The site on this target, the iron-sulfur subunit of menaquinol:cytochrome c oxidoreductase from Alicyclobacillaceae, posed a problem of mixed chemistry. Its strands and loops interleave acidic and basic side chains with valines, so a binder had to accommodate both charges while covering small nonpolar patches. All structures and effects described here came from computational prediction, and none was confirmed by experiment.

Target sequence: MRDEAVHSHRGREWTRRQFLTYALGGTGAFIGASILAPLVTFSLDPLRRSTGSRFVEVGSIGEFNQDLPKQIHFKVAQADGWIQGEATMTAWVILKGQEVLAMSPRCTHLGCQVNGTVDAAGNPVPSTDGQWWFHCPCHGGRYTKYGINDPTTPPQRPLDVYEVKVDNGKVLLGPIHQRTV

The starting binder was a 124-residue nanobody: QVQLVESGGGLVQAGDSLRLACAASGITFSTYAMGWFRQAPGKEREYIARINSDGDMTYYADSVKGRYTISRDNAKNTAYLQMNSLKPEDTANYYCAANKSLGYTTEEEYYDYWGQGTQVTVSS

Structure prediction before any mutation:
Amino acid sequence: MRDEAVHSHRGREWTRRQFLTYALGGTGAFIGASILAPLVTFSLDPLRRSTGSRFVEVGSIGEFNQDLPKQIHFKVAQADGWIQGEATMTAWVILKGQEVLAMSPRCTHLGCQVNGTVDAAGNPVPSTDGQWWFHCPCHGGRYTKYGINDPTTPPQRPLDVYEVKVDNGKVLLGPIHQRTV
Amino acid sequence: QVQLVESGGGLVQAGDSLRLACAASGITFSTYAMGWFRQAPGKEREYIARINSDGDMTYYADSVKGRYTISRDNAKNTAYLQMNSLKPEDTANYYCAANKSLGYTTEEEYYDYWGQGTQVTVSS
């Protein structure tokens, strides 16, 4: 018996041309979708995100006072490349006249965290060092309760401030900015 | 009716100084923070300076820091912008704006009242 290589060339209604057309069309659609879908998603991603300032509610305005800064902690969504997470931010908040002043605790010398003047329970108390209410533990930087640096110590500018909104008696904090005085 | 009216704009040469004034009426001026913004041709309006209602806290954009000084006179209901060492890139229409003094902001939508602007042109 010679070869039994007899196999059906028929069994389907499709011609070679029909099959190749559908295979090429299907492959092209799959490749096109595989490329276009990520491109469209990435192109539209900025449009789906808020383009305005990002503000986080940190409390009611009545929780703050004109006498001494109050420390608060709040969480900010943080996307760093493909990793998403939350960063915990710290602010010292005091009322000055009608304004909310929200200060960053980051020392303006080399970035250590300043300490406010607090008691053993962590409650703000008056300074025991004249007008200097914030103290940097790293190199002895000092700041007033409004975050103004002692020019006789290493920091060369005041503590940075958060952008502030007040909506219906609620305080919201936004990006940090440097100030000059 | 609230009005903010800027004045003091004009044509100057690079290195010159100008002082802008913003006269306010129809508000309790001492309860408002005052800001200055500018718009160069074909560009978006940008924040340049802010002074709180008491006048003892001032803020500047990096582009003008050290050259511009914001001040106010609550007795005259007027805010000022002293502009020194002017450069051709400072050419813009300058606007004053009033924000109810509830906290520091650079965002235009939180300024309640706006002036009509005054043109500053700095030739090289």

Residues are numbered sequentially along each chain, without an antibody numbering scheme. In the starting model, the binder's CDR2 formed salt bridges from Arg50 to target Glu99 and from Asp56 to target Lys96. Its CDR3 made backbone hydrogen bonds with target Val100 and Val164. Each variant was built on the running best and compared with it.

T58F, in CDR2, left predicted affinity about the same. Thr58 had only grazed target Thr180 and Val181, whereas the phenyl ring rested against Val181. That extra contact at the end of the target chain apparently added little, and the mutation was set aside.

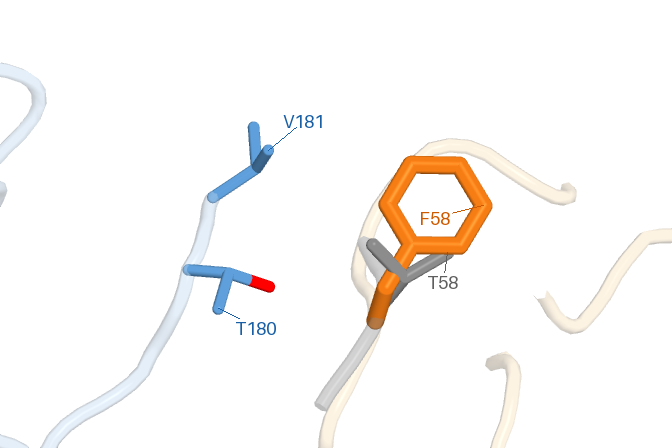
T58F beside target Thr180 and Val181, with the old side chain gray, the new one orange and target residues blue. Throughout, dashed lines are the polar contacts of just the one model drawn; the description keeps to bonds found in a majority of the models.

The predicted effect of L102P, in CDR3, was negative. Like leucine, proline made a backbone hydrogen bond with target Val100 and lay against Val166, so the contacts did not explain the loss.

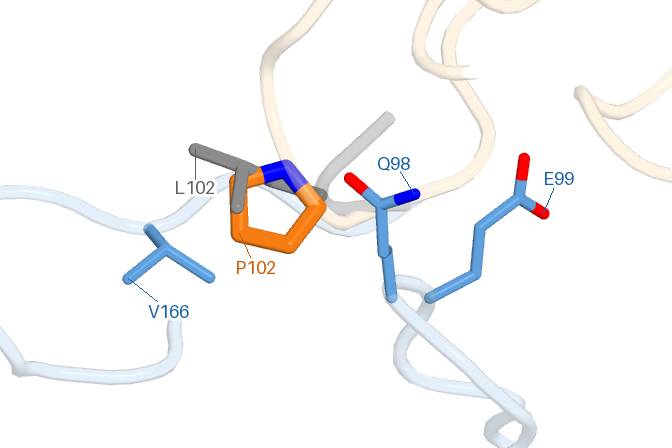
L102P with target Gln98, Glu99 and Val166.

With Y59N, T106R and Y110F together, predicted affinity decreased. Binder Tyr59 had leaned on target Arg179, the Thr106 backbone had hydrogen-bonded to Glu163, and Tyr110 had both packed against and hydrogen-bonded to Lys165. Shrinking one ring and stripping the other's hydroxyl may have weakened these contacts, but the variant had no reliable pose to confirm it.

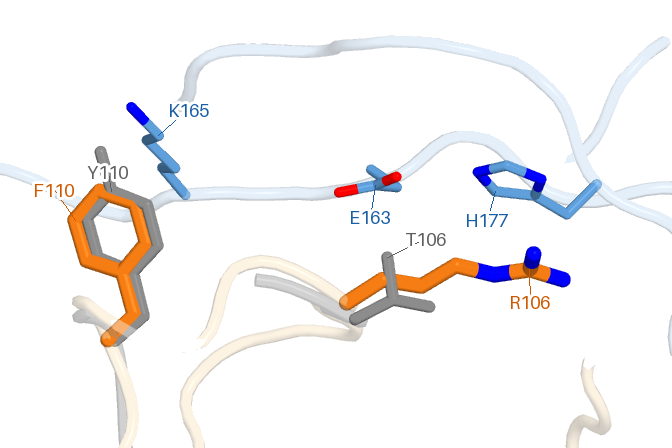
T106R and Y110F with target Glu163, Lys165 and His177.

D56G with Y59W was predicted to destabilize the complex severely. Glycine removed the carboxylate that had paired with target Lys96, while tryptophan enlarged the ring next to Arg179. The binder could not be placed with confidence, and either mutation might have been responsible.

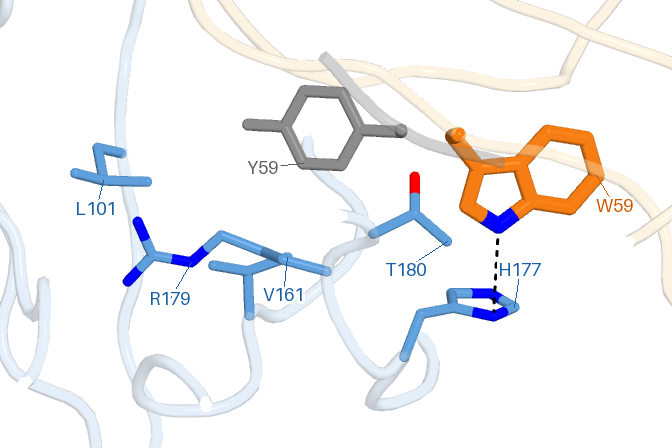
Y59W with target Leu101, Val161, His177, Arg179 and Thr180.

For D56E with Y104R, predicted affinity was far lower. Glutamate kept the charge facing target Lys96 but lengthened its reach. Binder Tyr104 had lain against target Glu163 and His177, its backbone bonded to Val164, and a flexible arginine may have replaced that flat ring poorly. The pose was too uncertain to tell.

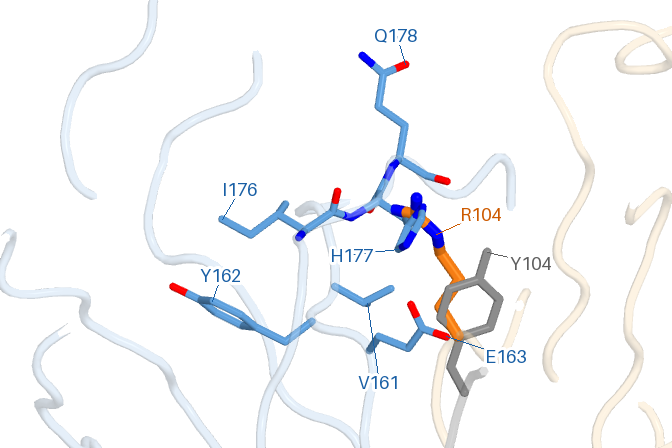
Y104R, laid onto the earlier design's pose, with target Val161, Tyr162, Glu163 and His177.

Combining L102Y, Y104R and E107P had a strongly negative predicted effect. Proline removed the binder's Glu107 carboxylate from near the like-charged target Glu163, which might have helped. However, it also restricted the backbone, while both residues that bonded to target Val100 and Val164 changed shape. No dependable pose emerged.

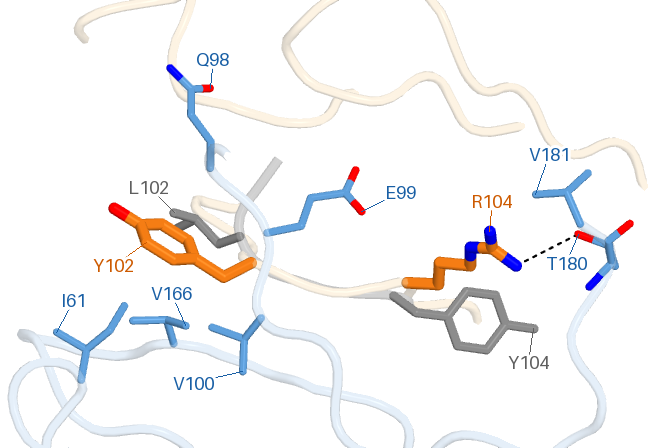
L102Y and Y104R with target Ile61, Glu99, Val100 and Val166.

Predicted affinity decreased sharply with R50W and Y104L. Tryptophan could not reproduce the binder's salt bridge to target Glu99, and leucine offered no aromatic face to His177. Both losses were plausible causes, although the binding geometry was unresolved.

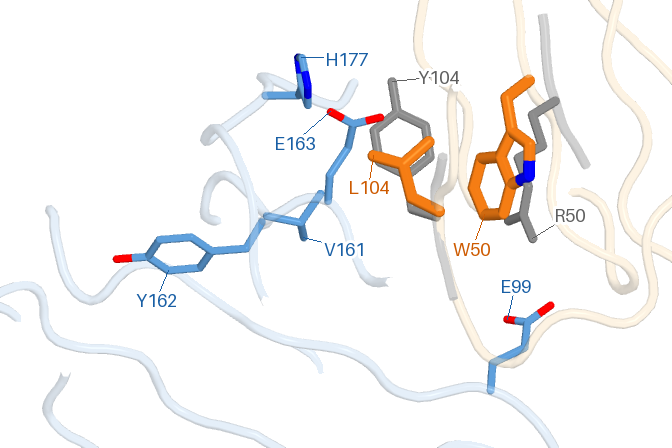
Y104L and R50W with target Glu99, Val161, Glu163 and His177.

A33V, L102M and Y110F were together predicted to destabilize the complex greatly. In CDR1, Ala33 had just brushed target Glu99, so valine added nonpolar bulk near a charge. Methionine altered the side chain against target Val166, and phenylalanine again removed the hydroxyl near Lys165. Without a trustworthy pose, these explanations remained tentative.

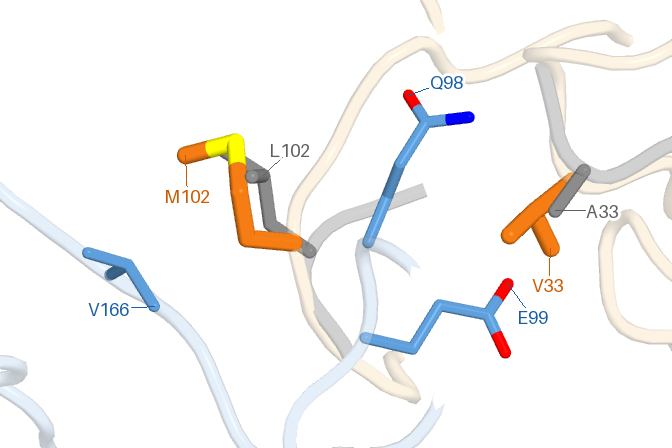
L102M and A33V with target Gln98, Glu99 and Val166.

D56S, L102N and G103V gave much lower predicted affinity. Serine gave up the charge pairing with target Lys96, and asparagine put a polar group by Val166. Binder Gly103 had skimmed target Glu99, Val100 and Val164, where a branched side chain might not fit. This pose, too, was uncertain.

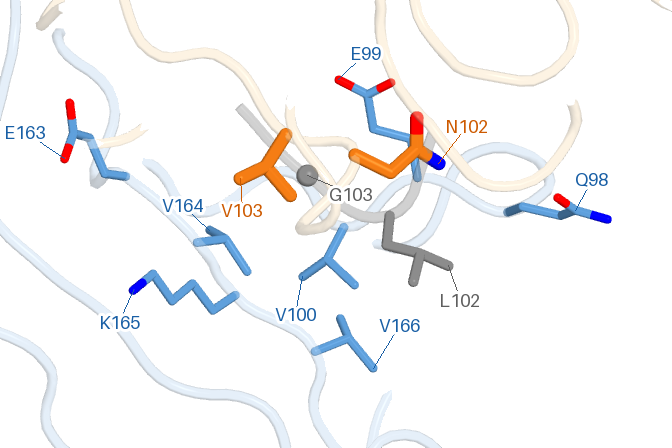
L102N and G103V with target Glu99, Val100, Val164 and Val166.

T58F, L102P and Y104W were together predicted to stabilize the complex, and this variant became the running best. Trp104 kept tyrosine's contacts, extended onto target Val161 and added a hydrogen bond to the backbone of Tyr162. Pro102 also reached target Ile61, while Phe58 only grazed Thr180. Elsewhere, binder Glu107 traded its proximity to target Glu163 for a salt bridge with Lys165, and binder Tyr59 moved from Arg179 to His177. Since neither T58F nor L102P had helped alone, the larger ring was a plausible contributor, but its effect could not be separated from the combination.

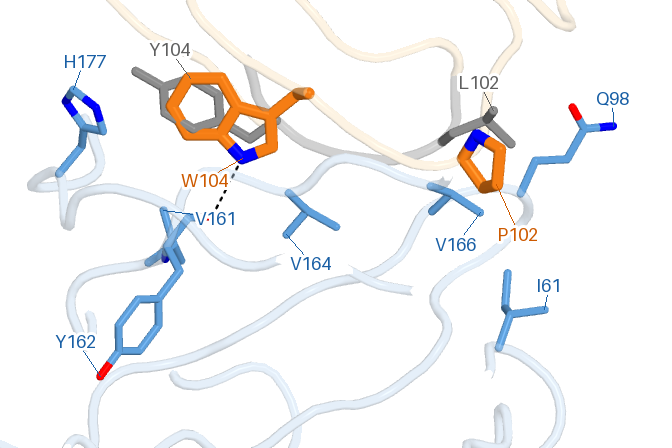
Y104W and L102P with target Ile61, Val161, Tyr162, Val164, Val166 and His177.

Predicted affinity increased with K100R and S101R in CDR3, and both were carried forward. Binder position 100 had no persistent target contact before or after. Ser101 had also lacked one in the running best, but the longer, cationic Arg101 formed a salt bridge with target Asp167. That bridge may have explained the gain, though neither mutation was tested alone. Binder Asn52 also met target Glu99, while Pro102 lost its backbone bond to Val100.

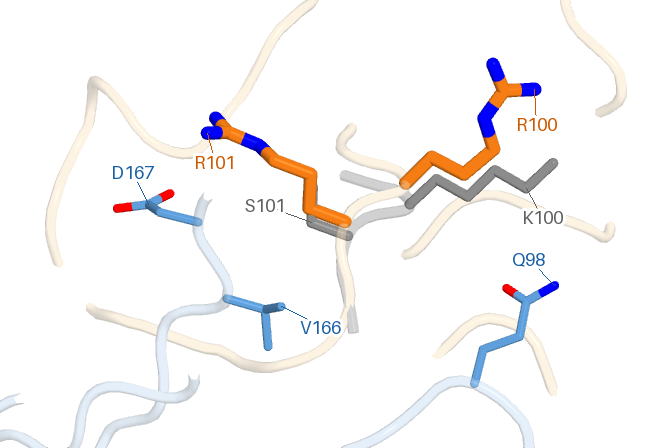
S101R and K100R with target Gln98, Val166 and Asp167.

The predicted effect of R50M, S53D and Y110R was strongly negative. Methionine abolished the charge opposite target Glu99, and aspartate introduced an acid where Ser53 had lightly touched Gln98. Binder Tyr110 had been lying on target Lys165 and bonding to the Val166 backbone, so arginine risked repelling the lysine. No pose was secure enough to distinguish these causes.

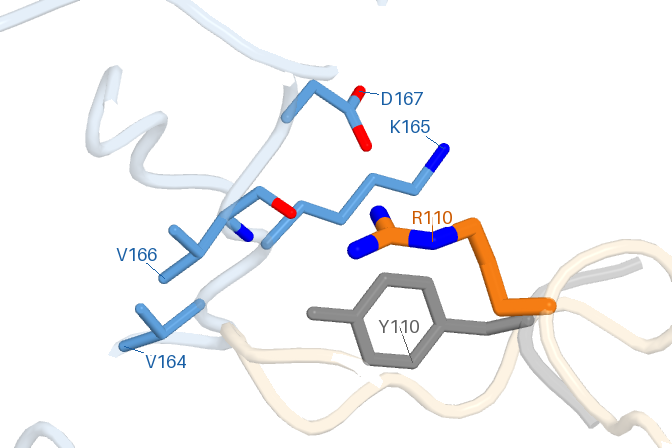
Y110R, laid onto the earlier design's pose, with target Val164, Lys165, Val166 and Asp167.

With S53K, Y59D and G103A, predicted affinity was again far lower. Lysine added length near target Gln98, and aspartate put a charge where Tyr59 now rested on Val161. Even alanine's methyl might have crowded the space beside target Val100 and Val164, but the model could not settle on a pose.

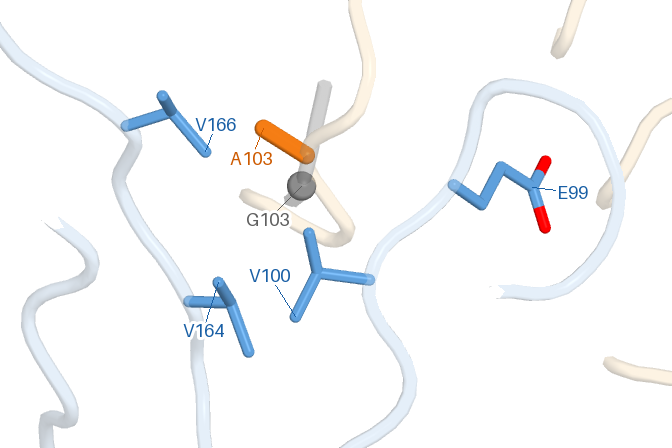
G103A with target Glu99, Val100, Val164 and Val166.

S53H, E107K and E109W were predicted to destabilize the complex heavily. Binder Glu107 had by then formed salt bridges with target Arg54 and Lys165 and lain against Phe55, so lysine presumably turned attraction into repulsion. The other mutations added rings at marginal contacts with target Gln98 and Lys165. The pose was unreliable, and the blame could not be divided.

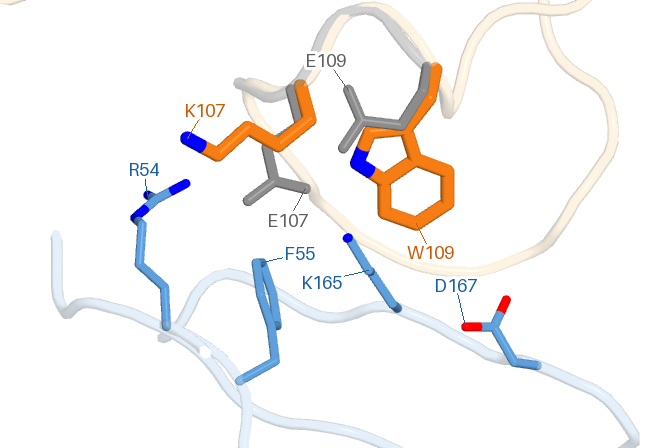
E107K and E109W, laid onto the earlier design's pose, with target Arg54, Phe55, Lys165 and Asp167.

Y59T, alone in CDR2, had a positive predicted effect and became the running best. Tyr59 had touched target Val161, whereas threonine sat against Arg179. Binder Met57 also reached Arg179, Phe58 gained a backbone hydrogen bond with target Thr180, and Pro102 recovered its bond to Val100, although Asn52 and Met57 left target Glu99. The compact, branched side chain may have let CDR2 settle against the target's C-terminal stretch. Asparagine and aspartate had appeared here only alongside other mutations, so whether smallness was enough remained unknown.

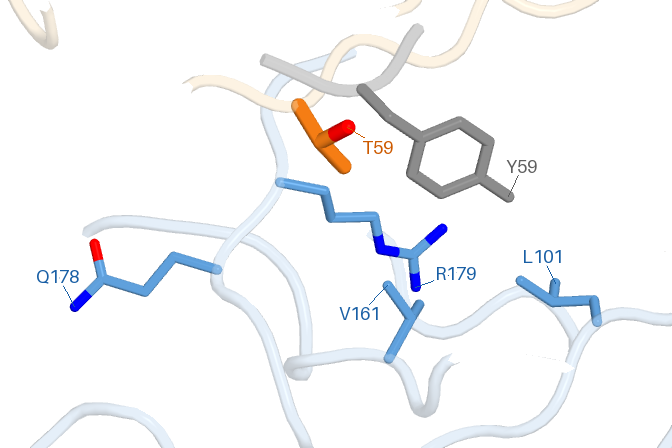
Y59T with target Leu101, Val161, Gln178 and Arg179.

Predicted affinity was essentially unchanged by W104F, so the running best kept tryptophan. Phenylalanine still covered target Val161, Glu163 and His177 and retained the backbone bond to Val164. It lost both contacts with Tyr162, and binder Pro102 lost its bond to Val100. The indole's hydrogen bond therefore seemed dispensable in this setting.

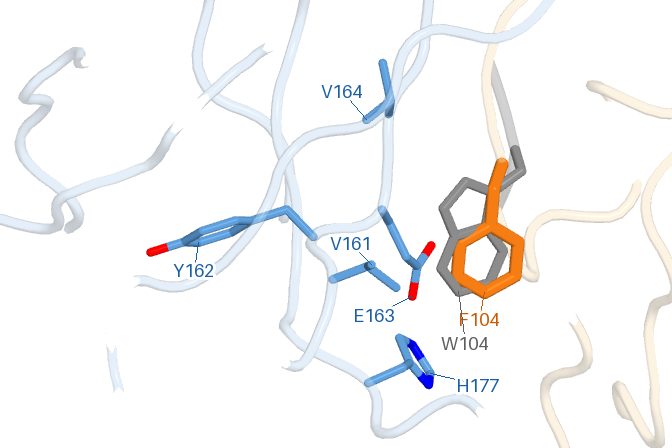
W104F with target Val161, Tyr162, Glu163, Val164 and His177.

The best design overall carried T58F, Y59T, K100R, S101R, L102P and Y104W. Its predicted affinity was far higher than the starting nanobody's, and its interface was modelled with confidence.

Final sequence: QVQLVESGGGLVQAGDSLRLACAASGITFSTYAMGWFRQAPGKEREYIARINSDGDMFTYADSVKGRYTISRDNAKNTAYLQMNSLKPEDTANYYCAANRRPGWTTEEEYYDYWGQGTQVTVSS

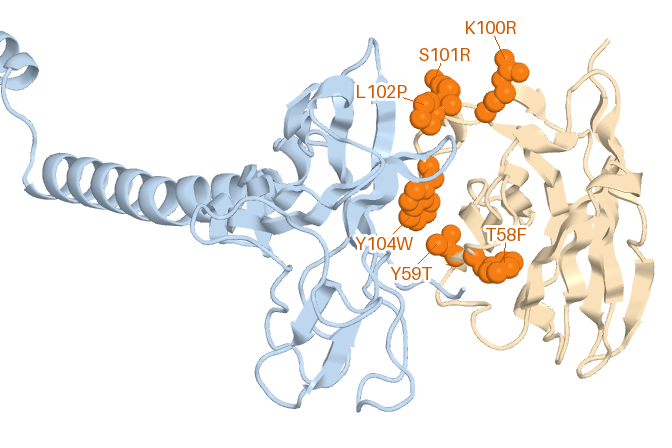
The whole final complex, with the target pale blue, the binder pale orange and side chains that differ from the start shown as orange spheres.

The predictions favored a CDR3 held by backbone hydrogen bonds to target Val100 and Val164, with tryptophan or phenylalanine at binder position 104 covering target Val161, Glu163 and His177. Around that ring, binder Thr105 and Thr106 bonded to target Glu163, Tyr110 lay on Lys165, and Pro102 met Val166, although proline was favorable only in combination. In CDR2, threonine was preferred to tyrosine at position 59, beside target Arg179.

The favored charges were complementary: binder Arg50 against target Glu99, Asp56 against Lys96, and Glu107 between Arg54 and Lys165. Binder Arg101 might add a link to target Asp167, but that bridge was not among the final model's contacts. The predictions argued against removing or reversing the three established charges, losing the ring at binder position 104, replacing Tyr110 or enlarging Gly103. Each warning came from variants with several mutations and uncertain poses, so none was established for a single residue.